# Reshaping a nanobody against a bacterial phosphohydrolase

The surface we are looking at belongs to a bacterial phosphohydrolase. The nanobody covered parts of two helices, one displaying tryptophans, a leucine and a glutamine, the other a pair of alanines, along with the loops nearby.

Here is the target: MKTPIKNNQQLPWYALWCIQAHGNQKYGRKPYSVHLAAVAKLAVRFGFTDELIIMVCWLHDVLEDCPNESVATLLAAGFPPEAVAAAYALKDEDGATRDEKKAKTLPKIAANRVAVIVKLCDRLANVIMSRRNNQKKYNQYQHEQVAFKAALYHANDLELQPMWQRLEQLLAA

And here is the starting nanobody: QVQLQESGGGLVQPGGSLRLSCAASGTTSRLLFMGWYRQAPGKERELVASIASNDNTKYAESVEGRFTISRDNVKNTLYLQMNSLKPEDTAMYYCRDFRSGSWGQGTQVTVSS

Computed backbone of the complex, before any changes:
């Protein structure tokens, strides 16, 4: 049952657009939109209700997963340049291994606070799901945490502390 | 504000075709993300087809292969080509601009012997 859709006013145009762009892509056995909505809901839960942040929650994997989309097509679709820049920061760089890709990608994310917020929400959503449904992936996130935090954590950014605390709790085995 | 006006509805026999048009006014930009909805008597309004700025389209399962959404950004007009019409396609058809949230007033399509 889609509670926000029942009243015909629940999803903004950029959410609908991203759902259409991801098409039949799955997140586990569910439509990819379930993951996108979960990321956006986490942002709201932690107090990040700015439309730009919510828009990037929906947009965050389009450049990674949607081969017909590019910076140019997102700008032409009417996304603000700031949203497209954050989505680009979130796209993995090329590398031979996951560790090499992340080592190149995390500095881009670190330079863009919207991207940092969205990446934390994305990591939280993935850790929550993998903890129950994919032990191998959960273990991978546990192993990545030191480098992930070293790249993105800033002790003086107090607004992000609750998300970091939650992530540390979830990754404690 | 975007103002939308549908046209092209009418009475048609099963197996026939209609082309709906939705003229947009009140904007200087292209139609970036648009859709067609329909509402049959006693039913909820449902998405029939949508088209994004990159021409990516989506169709309801019940119309896929029979209906084609398109647009003409020079004329600021959205189209729905409806082929192989069935009595189940009888509904009021509405266009929507997703970015503004605006709706048209609707055009009636009736498929009947």
């Amino acid at each position: 049952m889609k509670t926000p859709i029942k009243n015909n006013q629940q999803l903004p145009w950029y959410a609908l657009w991203c759902i259409q762009a991801h098409g039949n892509q799955k997140y586990g056995r569910k439509p990819y939109s379930v993951h996108l909505a979960a990321v956006a809901k986490l942002a709201v839960r932690f107090g990040f209700t700015d439309e730009l942040i919510i828009m990037v929650c929906w947009l965050h994997d389009v450049l990674e997963d949607c081969p017909n989309e590019s910076v140019a097509t997102l700008l032409a679709a009417g996304f603000p340049p700031e949203a497209v820049a954050a989505a680009y920061a979130l796209k993995d760089e090329d590398g031979a291994t996951r560790d090499e890709k992340k080592a190149k990608t995390l500095p881009k994310i670190a330079a863009n606070r919207v991207a940092v917020i969205v990446k934390l929400c994305d990591r939280l959503a993935n850790v929550i799901m993998s903890r129950r449904n994919n032990q191998k992936k959960y273990n991978q996130y546990q192993h990545e945490q030191v480098a992930f935090k070293a790249a993105l954590y800033h002790a003086n950014d107090l607004e992000l502390q609750p998300m970091w605390q939650r992530l540390e709790q979830l990754l404690a085995a | 504000q975007v103002q939308l006006q549908e046209s092209g509805g009418g009475l048609v026999q099963p197996g026939g075709s209609l082309r709906l048009s939705c003229a947009a006014s009140g904007t200087t930009s292209r139609l970036l993300f648009m859709g067609w909805y329909r509402q049959a008597p006693g039913k909820e309004r449902e998405l029939v087809a949508s088209i994004a700025s990159n021409d990516n389209t989506k169709y309801a399962e019940s119309v896929e292969g029979r209906f084609t959404i398109s647009r003409d950004n020079v004329k600021n007009t959205l189209y729905l080509q409806m082929n192989s019409l069935k009595p189940e396609d009888t509904a009021m058809y509405y266009c929507r601009d997703f970015r503004s949230g605006s709706w048209g007033q609707g055009t009636q399509v009736t498929v009947s012997s």

Residues are numbered sequentially along each chain, without an antibody numbering scheme. All the structures and effects you will meet came from computation, and none from experiment.

At the outset, the binder's Phe33 in CDR1 and Phe98 in CDR3 rested on the target's tryptophan-bearing helix, while Arg99 reached the end of the alanine-bearing one. CDR2 supplied hydrogen bonds to the target's Gln20 and Glu69. In each round, a script made substitutions in the best design so far.

## Round 1: Phe33His

For Phe33His, in CDR1, the computation gave far weaker binding. The phenylalanine had lain against the target's Leu16 and Trp17, and with histidine no reliable binding pose emerged. Histidine is smaller and more polar, so it was probably a poor partner for those greasy side chains. Phe33 stayed.

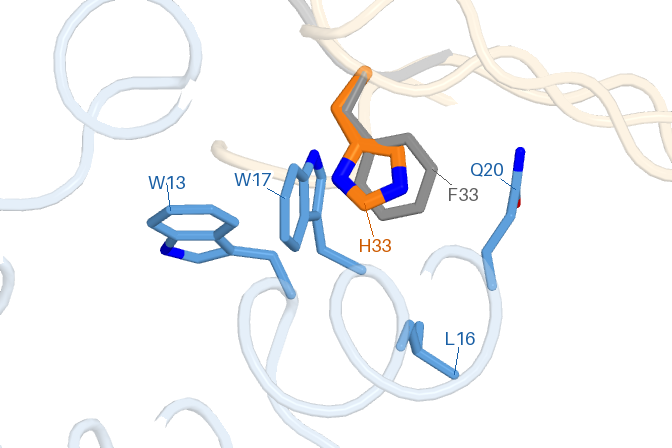
Phe33His, laid onto the earlier pose near the target's Trp13, Leu16, Trp17 and Gln20, with the old side chain gray, the new one orange and target residues blue. These views use one predicted model apiece and draw its polar contacts as dashes; the text counts only contacts that most of the models share.

## Round 2: Arg99Leu

The predicted affinity of the CDR3 variant Arg99Leu, set against the starting design, came out far behind. Arginine had done two jobs, packing against the target's Trp13 and Gly78 and hydrogen bonding to the backbone of Ala77 and Gly78. The leucine variant could not be placed with confidence. A leucine side chain can pack but cannot donate hydrogen bonds, which suggests that arginine's polar tip mattered.

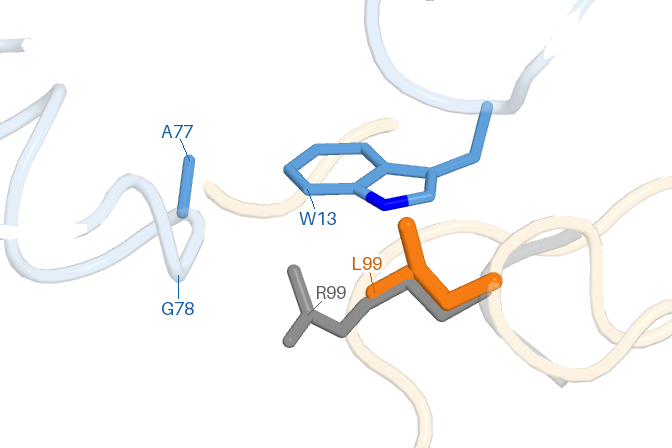
Arg99Leu, laid onto the earlier pose beside the target's Trp13, Ala77 and Gly78.

## Round 3: Phe98Ile

The modelled affinity conferred by Phe98Ile, next door in CDR3, exceeded that of the starting design. Phenylalanine had touched the target's Leu16, whereas isoleucine settled against Trp13. One hydrophobic contact replaced another, and perhaps the compact, branched side chain fitted better beside the broad tryptophan ring. Ile98 was carried forward.

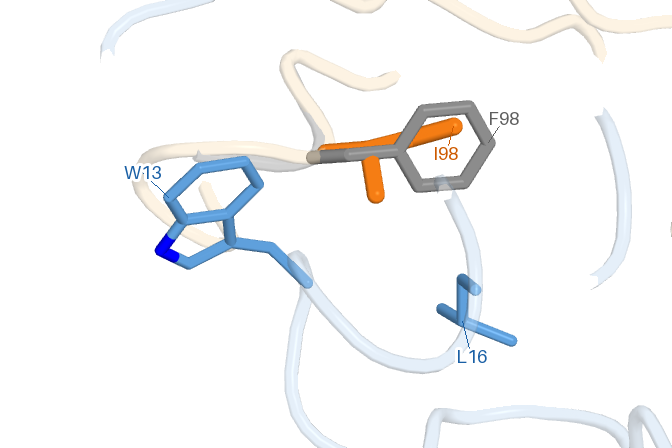
Phe98Ile with the target's Trp13 and Leu16.

## Round 4: Thr57Pro

In predicted binding, the CDR2 variant Thr57Pro was severely impaired. Both residues only grazed the target's Gln20, so we have to look at the neighbors. The binder's Asn56 lost its hydrogen bond to the Gln20 backbone, and Phe33 lost its contact with Gln20. Proline restricts the backbone and has no amide hydrogen, so it may have distorted this stretch. Thr57 remained.

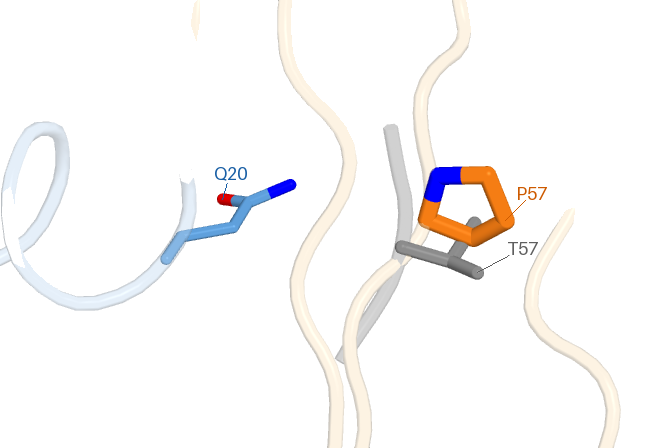
Thr57Pro next to the target's Gln20.

## Round 5: Lys58Tyr

Lys58Tyr, one step along CDR2, left computed binding essentially unaltered. Like lysine, tyrosine packed against the target's Ile5 and Gln20, and it added a hydrogen bond to the Ile5 backbone. But the binder's Asn56 again gave up its bond to the Gln20 backbone. Gain and loss may have cancelled, and the substitution was not kept.

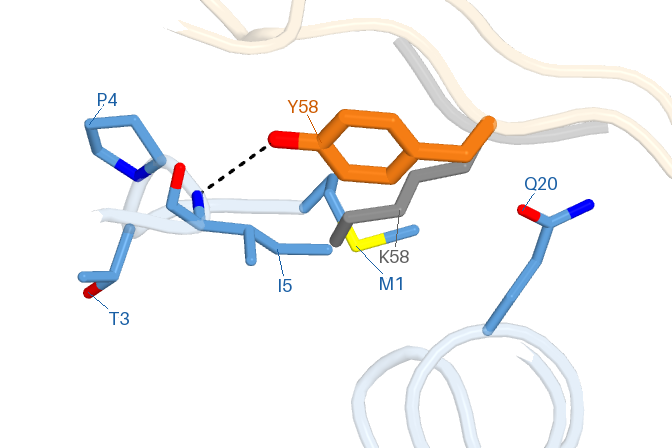
Lys58Tyr with the target's Met1 through Ile5, and Gln20.

## Round 6: Phe33Met

The predicted affinity of Phe33Met fell far behind that of the best design so far. In that design, the CDR1 ring contacted the target's Leu16, Trp17 and Gln20. With methionine, no dependable pose was found. Since methionine is hydrophobic too, greasiness alone was apparently not enough, and the flat, rigid ring probably counted as well.

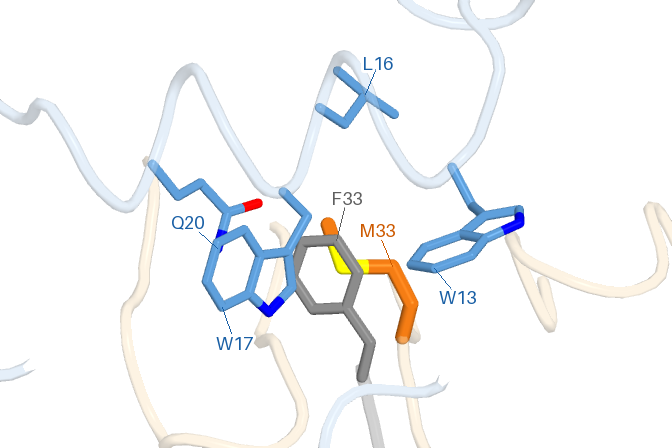
Phe33Met among the target's Trp13, Leu16, Trp17 and Gln20.

## Round 7: Lys58Met

With Lys58Met in CDR2, the expected affinity surpassed that of the best design so far. Lysine had contacted the target's Ile5 and Gln20. Methionine kept the Gln20 contact, and the nanobody shifted on the target. The contacts do not explain the gain, though an uncharged, flexible chain might be easier to bury here than lysine and easier to fit than tyrosine. Met58 was carried forward.

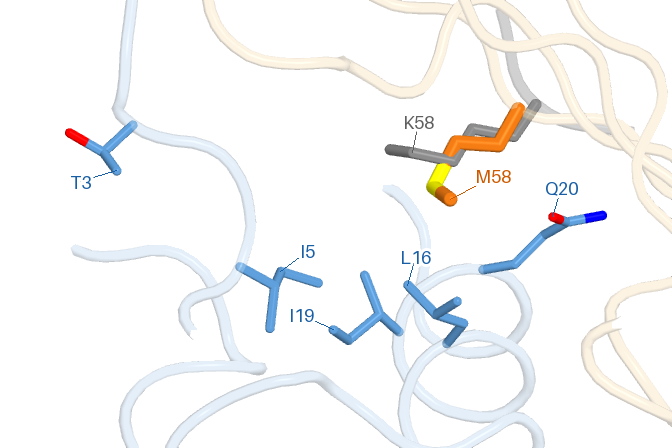
Lys58Met with the target's Thr3, Ile5, Leu16, Ile19 and Gln20.

## Round 8: Phe33Trp, Ala52Met and Ile98Val

Phe33Trp, Ala52Met and Ile98Val, one in each CDR, together left predicted binding greatly impaired. Beforehand, the binder's Phe33 had spanned the target's Trp13, Leu16, Trp17 and Gln20, Ala52 had brushed Trp17 and Gln20, and Ile98 had leaned on Trp13. The variant had no trustworthy pose. Two larger side chains may have crowded the same helix, but this round could not assign blame, and all three substitutions were dropped.

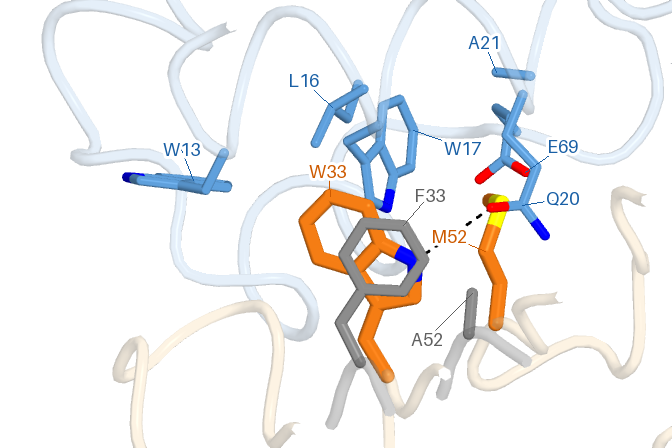
Phe33Trp and Ala52Met near the target's Trp13, Leu16, Trp17, Gln20, Ala21 and Glu69.

## Round 9: Asn56Val

The calculation for Asn56Val, in CDR2, gave weaker binding. Asparagine had made hydrogen bonds in both directions, from its own backbone to the target's Gln20 and from its side chain to the Gln20 backbone. Valine, lacking a polar group, kept only the first. The binder's Phe33 also lost touch with Trp13. Either loss could have contributed, and Asn56 stayed.

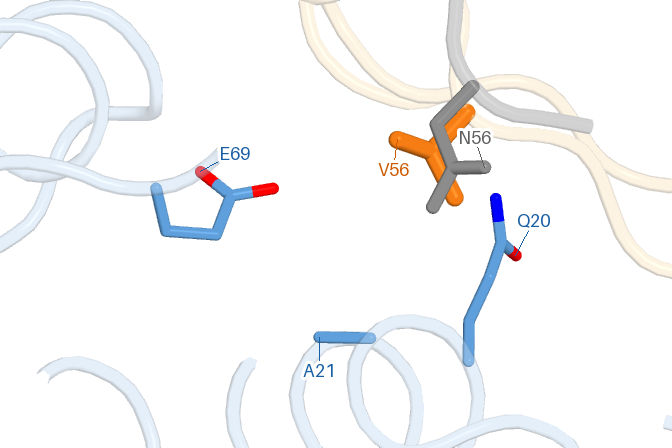
Asn56Val beside the target's Gln20, Ala21 and Glu69.

## Round 10: Leu32Phe, Ala52Gly and Ile98Val

The variant combining Leu32Phe, Ala52Gly and Ile98Val came out far behind the best design so far in modelled affinity. In CDR1, Leu32 had only skimmed the target's Ala76 and Ala77, while Ala52 and Ile98 had sat along the other helix as before. Again the pose became uncertain. Added bulk at 32 or lost packing at 52 or 98 could have been responsible. Ile98Val was shared with round 8 but was never tested alone. None was retained.

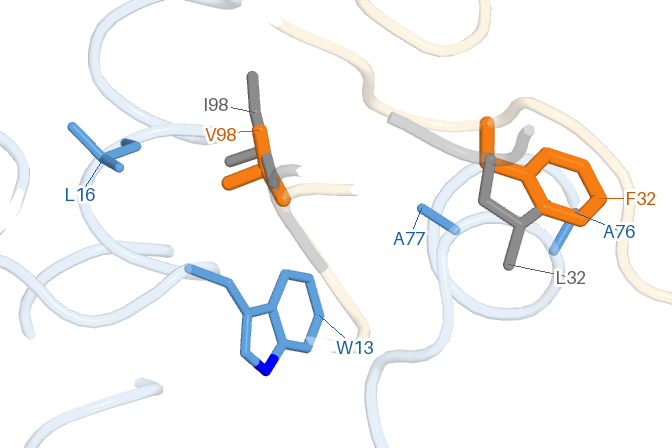
Ile98Val and Leu32Phe with the target's Trp13, Leu16, Ala76 and Ala77.

## Round 11: Thr28Ser, Met58Lys and Ile98Phe

The predicted affinity conferred by Thr28Ser, Met58Lys and Ile98Phe trailed that of the best design so far. Position 28, in CDR1, made no consistent target contact with either residue. Lys58 touched the target's Gln20 as methionine had, and Phe98 moved from Trp13 back to Leu16. The binder gained hydrogen bonds from the Arg45 backbone to Gln9 and from Arg99 to the Ala77 backbone, but Phe33 lost Trp13. The decline was consistent with undoing two earlier gains, and the set was discarded.

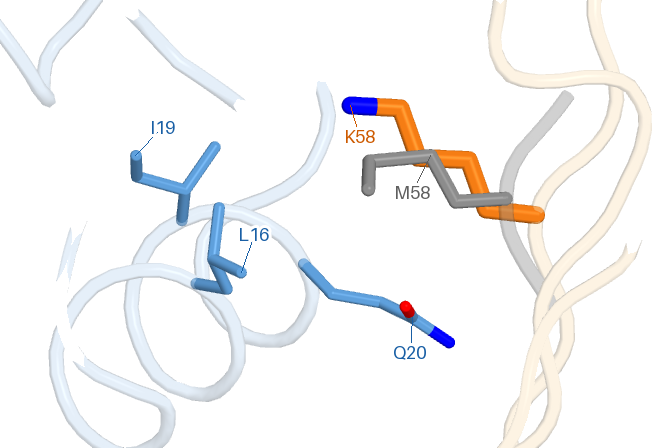
Met58Lys near the target's Leu16, Ile19 and Gln20.

## Round 12: Ser53Phe

As for Ser53Phe, in CDR2, its computed binding was impaired. Serine had made only glancing contact with the target's Ala76 and Ala77. Phenylalanine packed against Ala76, but the binder's Phe33 lost Trp13 once more. The large ring may have propped the nanobody away from a better contact, and Ser53 remained.

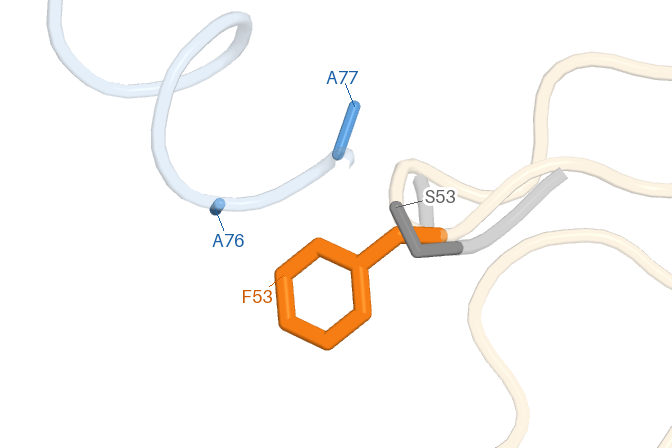
Ser53Phe facing the target's Ala76 and Ala77.

## Round 13: Phe33Trp

Computed on its own, Phe33Trp gave far weaker binding. Phenylalanine's contacts with the target's Trp13, Leu16, Trp17 and Gln20 gave way to no convincing pose. So this substitution could have sufficed for the loss in round 8. With histidine and methionine also disfavored, the site seemed to select for size and shape as well as hydrophobicity. Phe33 was kept.

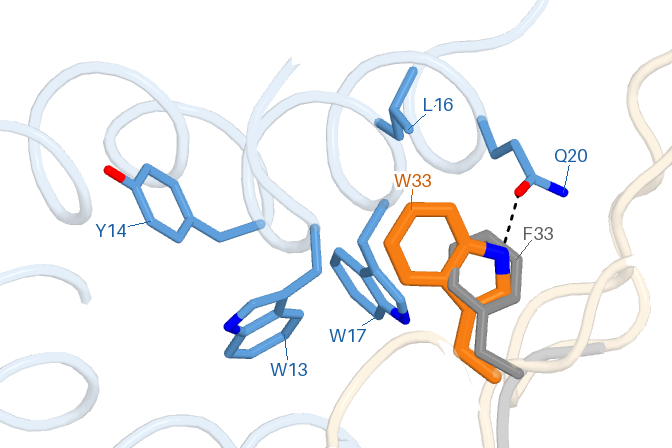
Phe33Trp among the target's Trp13, Tyr14, Leu16, Trp17 and Gln20.

## Round 14: Leu32Val, Asn54Ser and Asp55Gly

With Leu32Val in CDR1, and Asn54Ser and Asp55Gly in CDR2, predicted affinity came out ahead of the best design so far. Valine packed against the target's Ala77, which leucine had hardly reached. Ser54 preserved the hydrogen bond to Glu69 and added contact with Thr73. Gly55 grazed Asn68, where aspartate had had no steady partner.

The pose shifted too, bringing the binder's Ala52 against Trp17 and letting Asn56 pack on Gln20 and hydrogen bond to Asn68. Smaller side chains may have allowed a closer approach, and removing a negative charge near Glu69 may have helped. We cannot credit any single substitution, and all three were carried forward.

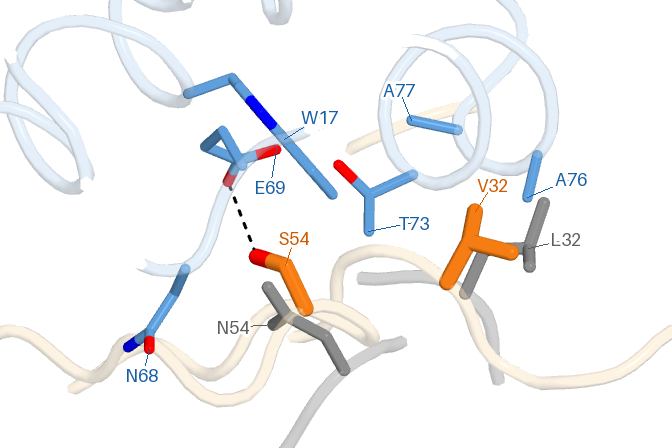
Asn54Ser and Leu32Val with the target's Trp17, Asn68, Glu69, Thr73, Ala76 and Ala77.

## Round 15: Ser50Pro

For Ser50Pro, at the start of CDR2, the modelled affinity trailed that of the best design so far by a wide margin. Serine had hydrogen bonded to the target's Gln20, and the proline variant had no reliable pose. Proline removed the hydroxyl and may also have disturbed the strand, two effects we cannot separate. Ser50 stayed.

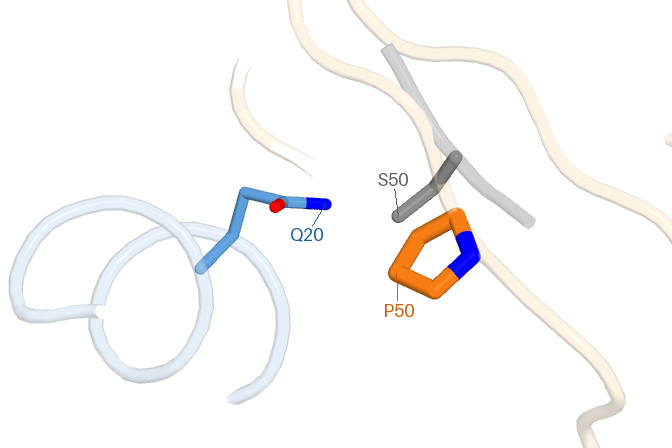
Ser50Pro beside the target's Gln20.

## What this target wants from a binder

The best design overall came from round 14 and carried Leu32Val, Asn54Ser, Asp55Gly, Lys58Met and Phe98Ile. It was predicted to bind far better than the start, with a confidently modelled interface.

Here is its sequence: QVQLQESGGGLVQPGGSLRLSCAASGTTSRLVFMGWYRQAPGKERELVASIASSGNTMYAESVEGRFTISRDNVKNTLYLQMNSLKPEDTAMYYCRDIRSGSWGQGTQVTVSS

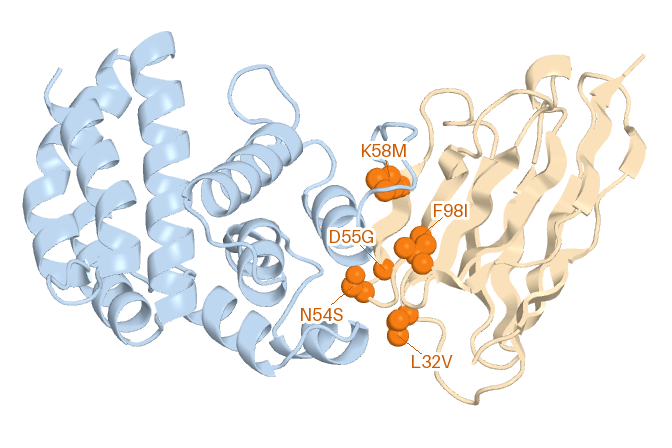
The final complex, with the target pale blue, the binder pale orange and the side chains that differ from the start as orange spheres.

So what did the predictions favor? Against the target's Trp13, Leu16 and Trp17, they favored phenylalanine at binder position 33, supported by a branched isoleucine at 98. They favored arginine at 99, able both to pack on Trp13 and to bond to the backbone of Ala77 and Gly78.

Around the target's Gln20, they favored the small polar side chains of Ser50 and Asn56, and an uncharged methionine at 58, which finally lay against Thr3, Ile5, Ile19 and Gln20. The binder's Leu47, Thr57, Tyr59 and Glu64 also met the target's N-terminal stretch. Toward the target's Asn68, Glu69, Thr73 and Ala77, the preference was for small residues, with Val32, Ser54 and Gly55 supported only as a set.

The predictions argued against histidine, methionine or tryptophan at 33, proline at 50 or 57, a bulky ring at 53, and purely hydrophobic replacements at 56 or 99. Above all, they favored preserving the fit of Phe33, since several variants gained a contact elsewhere, lost its contact with the target's Trp13, and came out behind.